# Mutating a minibinder against a Paracoccus monooxygenase

The target, a monooxygenase from Paracoccus or one domain of it: MQLIVRYTHADPATFRTAFDADAEDRGRNGLTLLQLWREDDGHSWALFQVGNPKAARDYLKGAAAVFAAQAGVTATDAHFVETV

The starting design, a minibinder of 93 residues: STAEYAKEKLQEGLDEFDRLNGFKPSASIELLKEEDGKIIFKVKLASGEELEIDAIYKPDKRRPGHLAFGVVIDGADDDSKRLRLTILFKKFQ

Folding the sequences together gives this model.
């Protein structure tokens, strides 16, 4: 299972700094970064390996809000996916 | 306390939200529950709209001795309103 996320953010440098700092908290919730892309100055995409689906969903509903505030993230579009 | 601080900052954001929408600020905030790293508030805006707002917090790695806050807003029927409230809370903390 993987997680694909599109972030809307105010500033790409602020986003990247906060995103990198959040790695430990994500990892405790079973999210391992596989790839990070910048679409444009207002949007980035991340692909994660999901090791604990319940913890990852709970993180996205709660603790990820602190990350979003620090990162200047104003929208998060998250999709859990399976390999076919 | 952490709950009193969060309530104060949330009230500042809600008062500004009411002003921006043409109301005299009168938003009410009720503490429903406090959990580890989460404070659950019931909010009634001056418009009469009722929301649940969760203040999520953890130690701020960038500012030792400070807390980093985020909010989760439930019950807003407009994504733009949810976004505005989130920004106002961040602005005042």
């Amino acid at each position: 299972m993987q997680l694909i996320v599109r972030y809307t953010h105010a500033d790409p440098a602020t986003f990247r700094t906060a995103f990198d700092a959040d790695a430990e908290d994500r990892g405790r919730n079973g999210l391992t970064l596989l790839q990070l892309w910048r679409e444009d100055d207002g949007h980035s995409w991340a692909l994660f390996q999901v090791g604990n689906p319940k913890a990852a969903r709970d993180y996205l509903k709660g603790a990820a809000a602190v990350f979003a505030a620090q990162a200047g993230v104003t929208a998060t579009d998250a999709h859990f996916v399976e390999t076919v | 306390s952490t709950a009193e601080y969060a309530k104060e900052k949330l009230q500042e954001g809600l008062d500004e939200f009411d002003r921006l929408n043409g109301f005299k600020p009168s938003a009410s905030i009720e503490l429903l529950k406090e959990e580890d790293g989460k404070i659950i508030f019931k909010v009634k805006l001056a418009s009469g709209e009722e929301l649940e707002i969760d203040a999520i917090y953890k130690p701020d790695k960038r500012r030792p001795g400070h807390l980093a806050f985020g909010v989760v807003i439930d019950g807003a029927d407009d994504d733009s309103k949810r976004l505005r409230l989130t920004i106002l809370f961040k602005k005042f903390q």

The site combined two kinds of surface. One target helix presented small or nonpolar residues, including G62, V66 and A69, with T74 on a strand beyond it, while another carried the acidic D22, E24 and D25. All structures and changes in binding described here were computed, and none was measured.

At the start, binder I56 rested against target G62 and V66. Binder K58 also lay on V66 and formed salt bridges with target D22 and D25, while binder K61 paired with target E24. Binder R62, L83 and K90 met target A18, T74 and A69, respectively. Each mutant was built from the best binder so far, called the reference, and compared with it.

## V72A

V72A was predicted to be harmful. The valine, on the binder's fourth strand, had only brushed target K61, G62 and A65, and with alanine the binder could not be placed reliably. Losing two methyl groups may have loosened packing at the interface or within the binder. The starting design remained the reference.

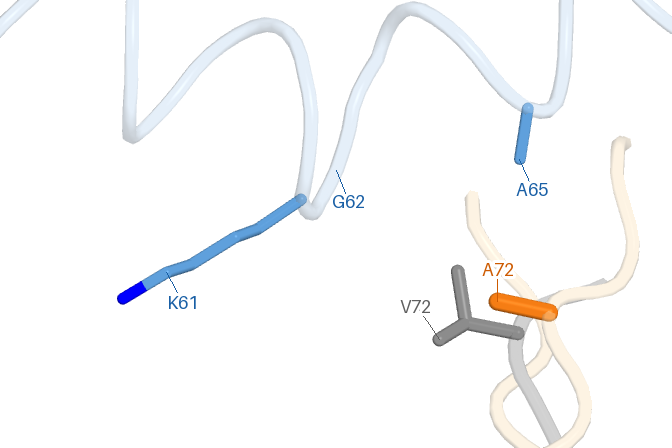
V72A is shown near target K61, G62 and A65, with the old side chain gray, the new one orange and target residues blue. The close-ups each come from a single predicted structure, whose polar contacts are dashed; only those that persist from model to model count as bonds in the text.

## I56Y and L83R

The mutant carrying I56Y and L83R scored above the reference and replaced it. On the binder's third strand, Y56 lay against target G62 and A63, where isoleucine had met G62 and V66. In the second helix, R83 gave up leucine's contact with target T74, while binder V72 settled onto target G62. Glycine and alanine leave a helix surface open enough for a flat ring, which may explain the gain, although neither mutation was tested alone.

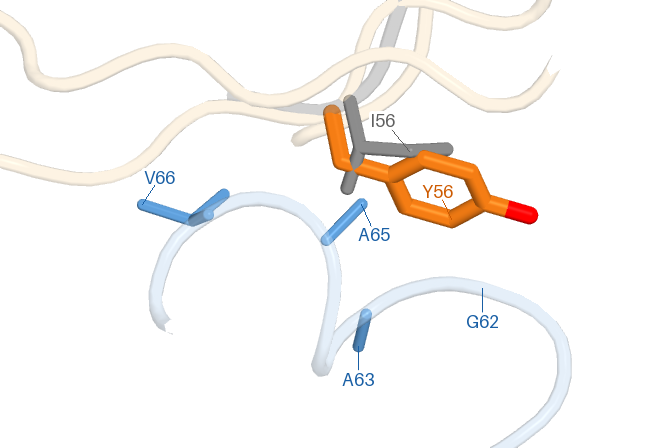
I56Y is shown beside target G62, A63, A65 and V66.

## Y56E and K61M

Together, Y56E and K61M were predicted to be very harmful, and both were dropped. No dependable binding arrangement emerged. Glutamate put a charge where the ring had covered target G62 and A63, and methionine could not reproduce the salt bridge from the binder's loop to target E24. Either change could have been responsible.

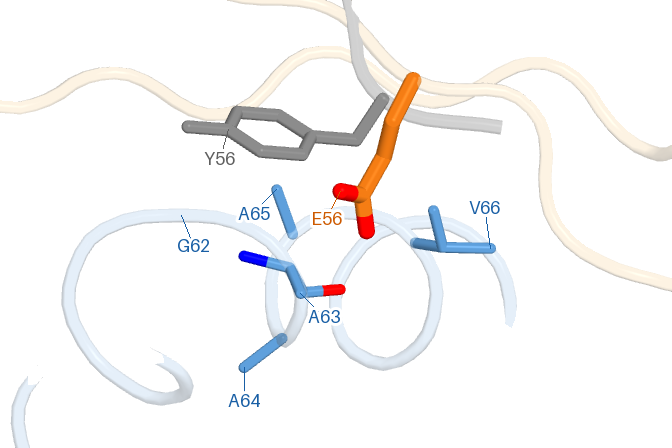
Y56E is overlaid on the earlier design's pose, beside target G62 through V66.

## F89R

On its own, F89R scored far below the reference and was not kept. F89, in the binder's second helix, had no persistent contact with the target in this reference, so lost contacts did not explain why the mutant's placement became uncertain.

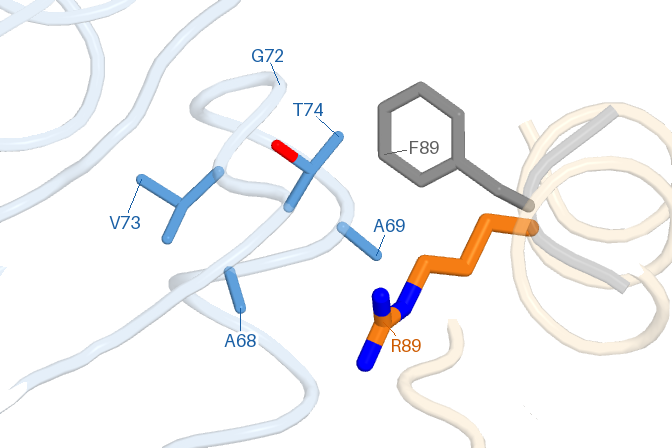
F89R is overlaid on the earlier design's pose, near target A68, A69, G72, V73 and T74.

## R62S, G70W and V71I

The combination of R62S, G70W and V71I was predicted to be strongly harmful and was discarded. Binder R62, in the loop, had grazed target Q70. On the fourth strand, binder G70 had lightly touched target A65, V66 and A69, and binder V71 only A65. The mutant had no convincing fit, perhaps because tryptophan needed far more room than glycine, though the other mutations may have contributed.

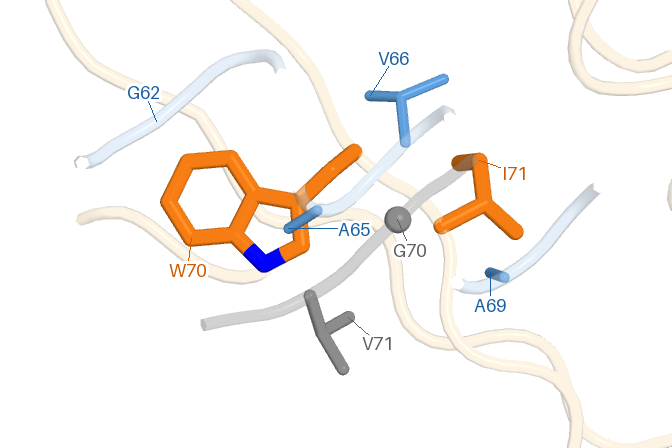
G70W and V71I are shown with target G62, A65, V66 and A69.

## Y57H and F89Y

Y57H with F89Y was predicted to be harmless but no improvement, so the reference stayed. Histidine on the third strand skimmed target V66 just as tyrosine had, and binder position 89 still made no lasting contact. Binder K61 gained a hydrogen bond to the backbone of target A21. Both replacements retained an aromatic ring, which may be why they were tolerated.

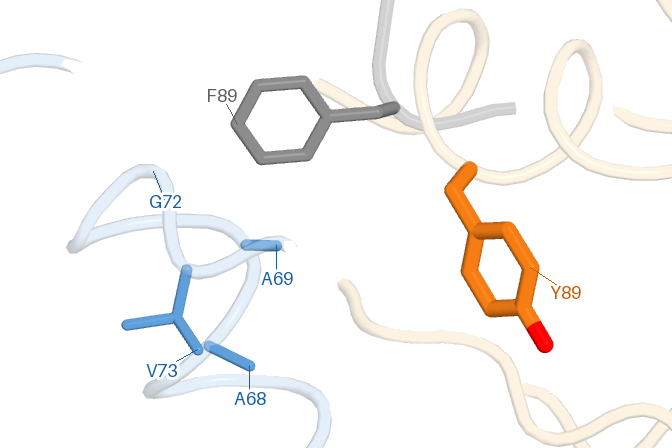
F89Y is shown near target A68, A69, G72 and V73.

## K44T and R84M

The pair K44T and R84M was predicted to be helpful and was carried forward. Neither position, on the second strand and second helix respectively, engaged the target steadily before or after. Elsewhere, binder K61 gained a salt bridge with target D25, and binder R82 and L85 came to rest on target T74. Binder K58 lost its bridge to target D22, and binder V72 its packing against target G62. Any benefit was probably indirect, perhaps through a shift in how the binder sat.

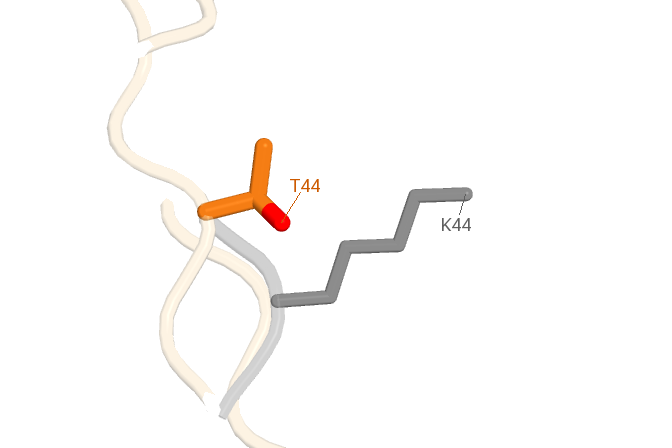
K44T is shown with no target residue close enough to draw.

## Q11R, R83L and F89R

With Q11R, R83L and F89R, the mutant scored below the reference and was set aside. In this reference, binder F89 nestled against target A68, A69, G72, V73 and T74, and arginine held none of those contacts. Binder positions 11, in the first helix, and 83 made no steady contact in either form. Binder K58 regained target D22, but binder K61 lost target D25, and binder R82 and L85 left target T74. Reduced packing along the second helix plausibly contributed.

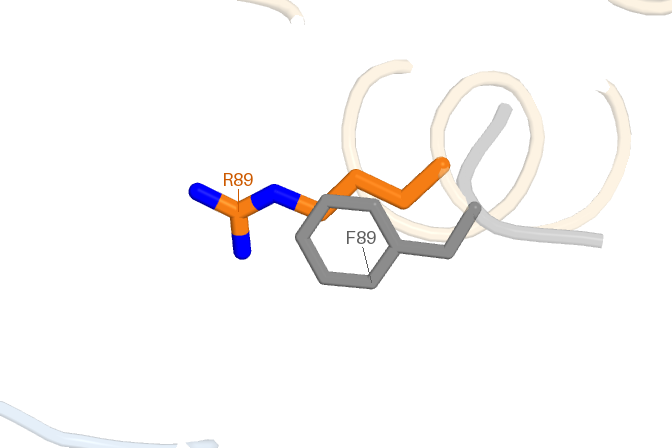
F89R is shown with the old binder laid onto the new pose and no target residue close enough to draw.

## D18E, D74E and F89R

The mutant combining D18E, D74E and F89R scored above the reference and took its place. Binder positions 18, in the first helix, and 74, on the fourth strand, kept their charge and remained without stable target contacts. R89 covered less of the target than phenylalanine had, but it lay against target A68 and hydrogen-bonded to the backbone of target V73. Again, binder K58 recovered target D22, binder K61 lost target D25, and binder R82 and L85 left target T74.

Arginine is a good donor to backbone carbonyls, and this bond may have offset the lost packing. Since F89R had also appeared in two poorer mutants, its value seemed to depend on the rest of the sequence.

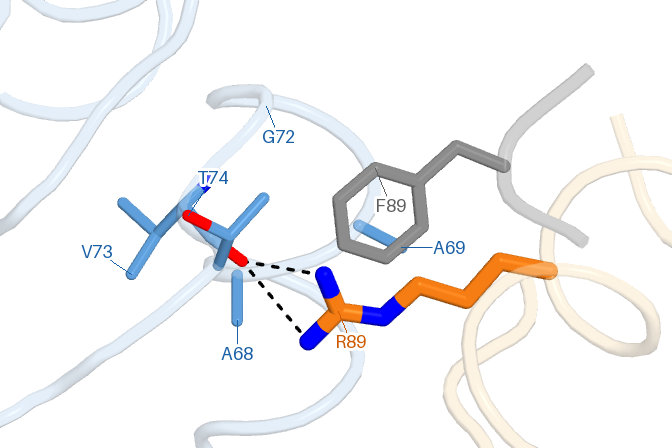
F89R is shown beside target A68, A69, G72, V73 and T74.

## K61N and G70Y

K61N plus G70Y scored far below the reference, which was retained. The mutant had no trustworthy position on the target. Short, neutral asparagine could not replace the salt bridge to target E24, and tyrosine may have crowded the spot where binder G70 had just reached target A65 and V66.

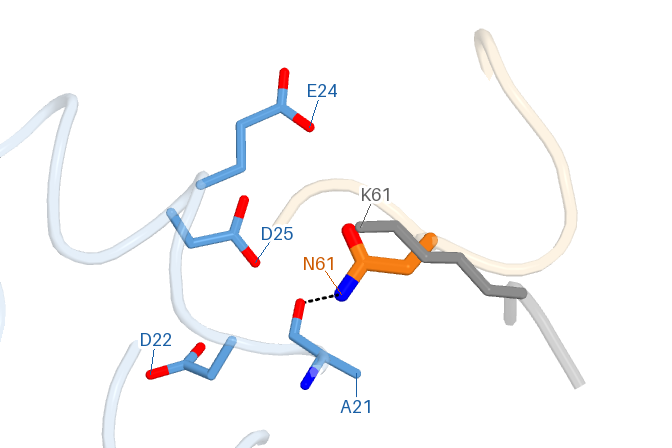
K61N is shown with target A21, D22, E24 and D25.

## K61A and F69L

K61A and F69L were jointly predicted to be very harmful and were not kept. Alanine removed the charge that had paired with target E24, while leucine replaced a fourth-strand ring in slight contact with target V66 and A69. The resulting complex was uncertain. This fitted a need for positive charge at binder position 61, but that lysine was never mutated alone.

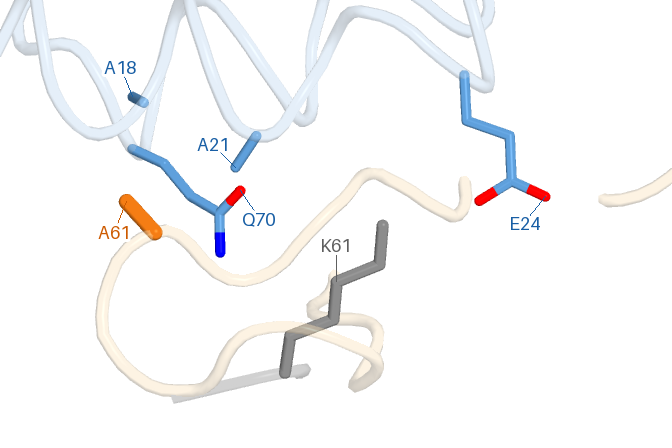
K61A is overlaid on the earlier design's pose, near target A18, A21, E24 and Q70.

## Y57F and V72Y

The Y57F and V72Y mutant scored far below the reference and was dropped. Binder Y57 had grazed target V66, and binder V72 had brushed target K61, G62 and A65. The mutant could not be seated with confidence, possibly because position 57 lost its polar group or because position 72 became too bulky.

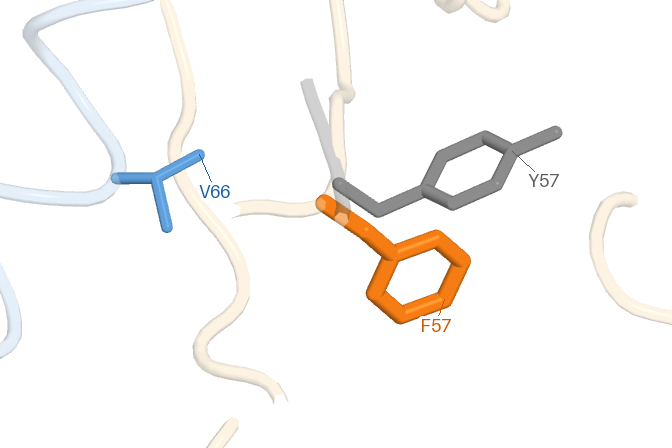
Y57F is overlaid on the earlier design's pose, beside target V66.

## K58R

K58R was predicted to be helpful, and this mutant became the reference. On the third strand, arginine preserved lysine's salt bridges with target D22 and D25 and its packing against target V66. It added packing against D25 and a hydrogen bond to target Y59, while binder K61 regained a bridge to D25. Arginine's broad, flat guanidinium group can donate hydrogen bonds in several directions, which probably suited this cluster of acceptors. Here the gain could be assigned to a single mutation.

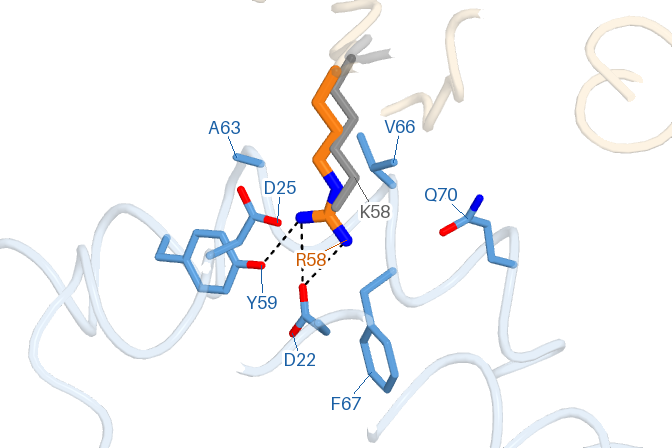
K58R is shown among target D22, D25, Y59, A63, V66, F67 and Q70.

## Y57N

Y57N alone was predicted to be severely harmful and was rejected. The tyrosine had touched target V66 only lightly, too little to explain why the mutant lacked a reliable placement. Its ring may instead have supported the strand bearing binder Y56 and R58. That would fit the tolerance of histidine, although phenylalanine had not sufficed alongside V72Y.

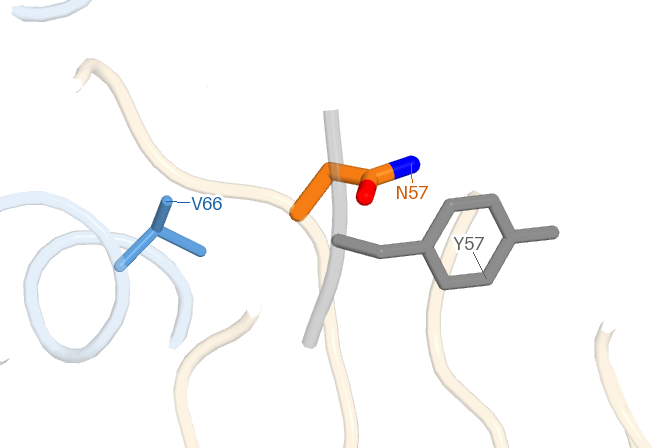
Y57N is overlaid on the earlier design's pose, next to target V66.

## G70V and R89W

Combining G70V with R89W gave a mutant that scored far below the reference, and neither was kept. No clear binding mode remained. Valine added bulk where binder G70 had skirted target A65, V66 and A69. Tryptophan replaced an arginine that had rested on target A69 and bonded to the backbone of target V73. Crowding, loss of that bond, or both could account for the result.

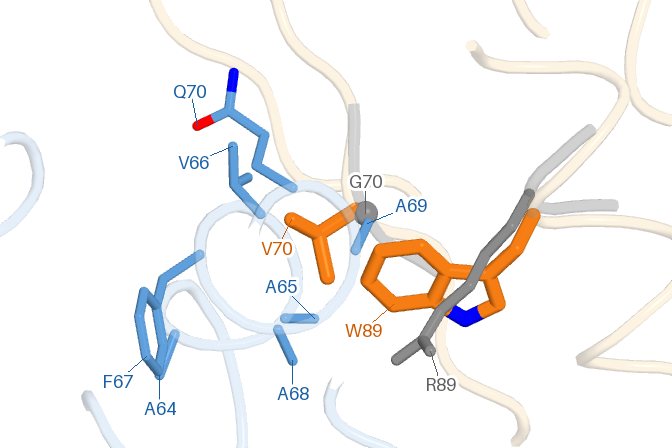
R89W and G70V are overlaid on the earlier design's pose, along target A64 through Q70.

## R58N and V71W

R58N with V71W was predicted to be highly harmful, leaving the reference unchanged. The mutant's position on the target was unresolved. Asparagine lacked the charge and reach with which arginine had engaged target D22, D25, Y59 and V66. Tryptophan may also have fitted poorly where binder V71 had only skimmed target A65.

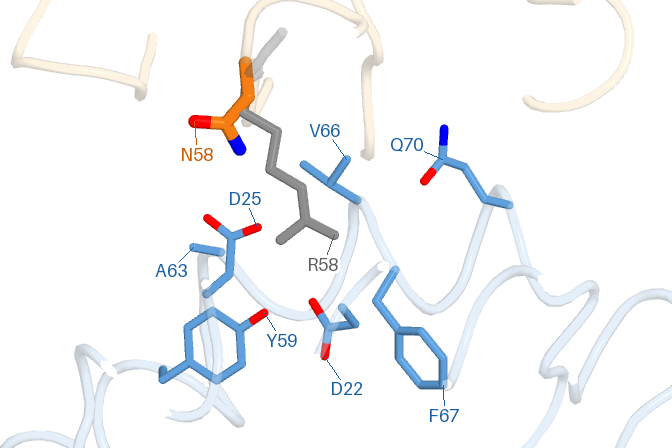
R58N is overlaid on the earlier design's pose, with target residues including D22, D25, Y59 and V66.

## R58Y and D60S

The mutant with R58Y and D60S scored far below the reference and was discarded. Tyrosine could not form arginine's salt bridges with target D22 and D25, and serine replaced a loop aspartate that had hydrogen-bonded to target Q70. No credible complex emerged, and the two effects could not be separated.

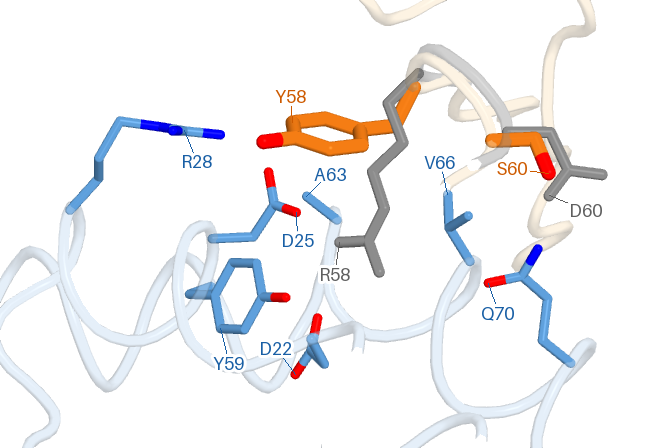
R58Y and D60S are overlaid on the earlier design's pose, with target residues including D22, D25, Y59 and Q70.

## The resulting design

The best design was the reference established by K58R, which scored far above the start. It carried D18E, K44T, I56Y, K58R, D74E, L83R, R84M and F89R.

Its sequence: STAEYAKEKLQEGLDEFERLNGFKPSASIELLKEEDGKIIFKVTLASGEELEIDAYYRPDKRRPGHLAFGVVIEGADDDSKRRMLTILRKKFQ

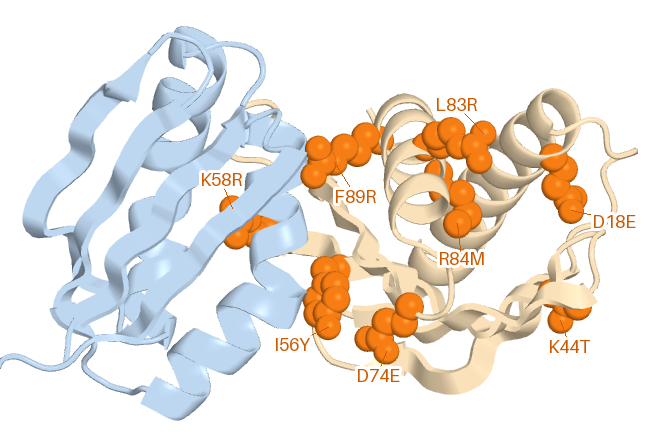
The whole final complex is shown with the target pale blue, the binder pale orange and the side chains that differ from the start as orange spheres.

## What the predictions favored

The predictions favored long, positively charged side chains facing the target's acidic helix. The clearest case was arginine at binder position 58, which reached target D22, D25, Y59 and V66. Binder K61 ended with a salt bridge to target D25 and a hydrogen bond to the backbone of target A21. Its neighbors, D60 and R62, met target Q70 through a hydrogen bond and packing, respectively.

Along the less polar helix, the favored design laid an aromatic ring, binder Y56, over target G62 and A63. Binder R89 rested on target A69 and bonded to the backbone of target V73, though arginine there accompanied a gain only alongside D18E and D74E.

The predictions argued against removing the charge at binder positions 58 or 61, enlarging binder G70 or V71, or replacing binder V72 with something much smaller or larger. Most of these warnings came from combined mutations, so individual blame remained uncertain. At binder position 57, a ring with a polar group was tolerated, whereas asparagine was not. Even residues that scarcely met the target could matter greatly to predicted binding.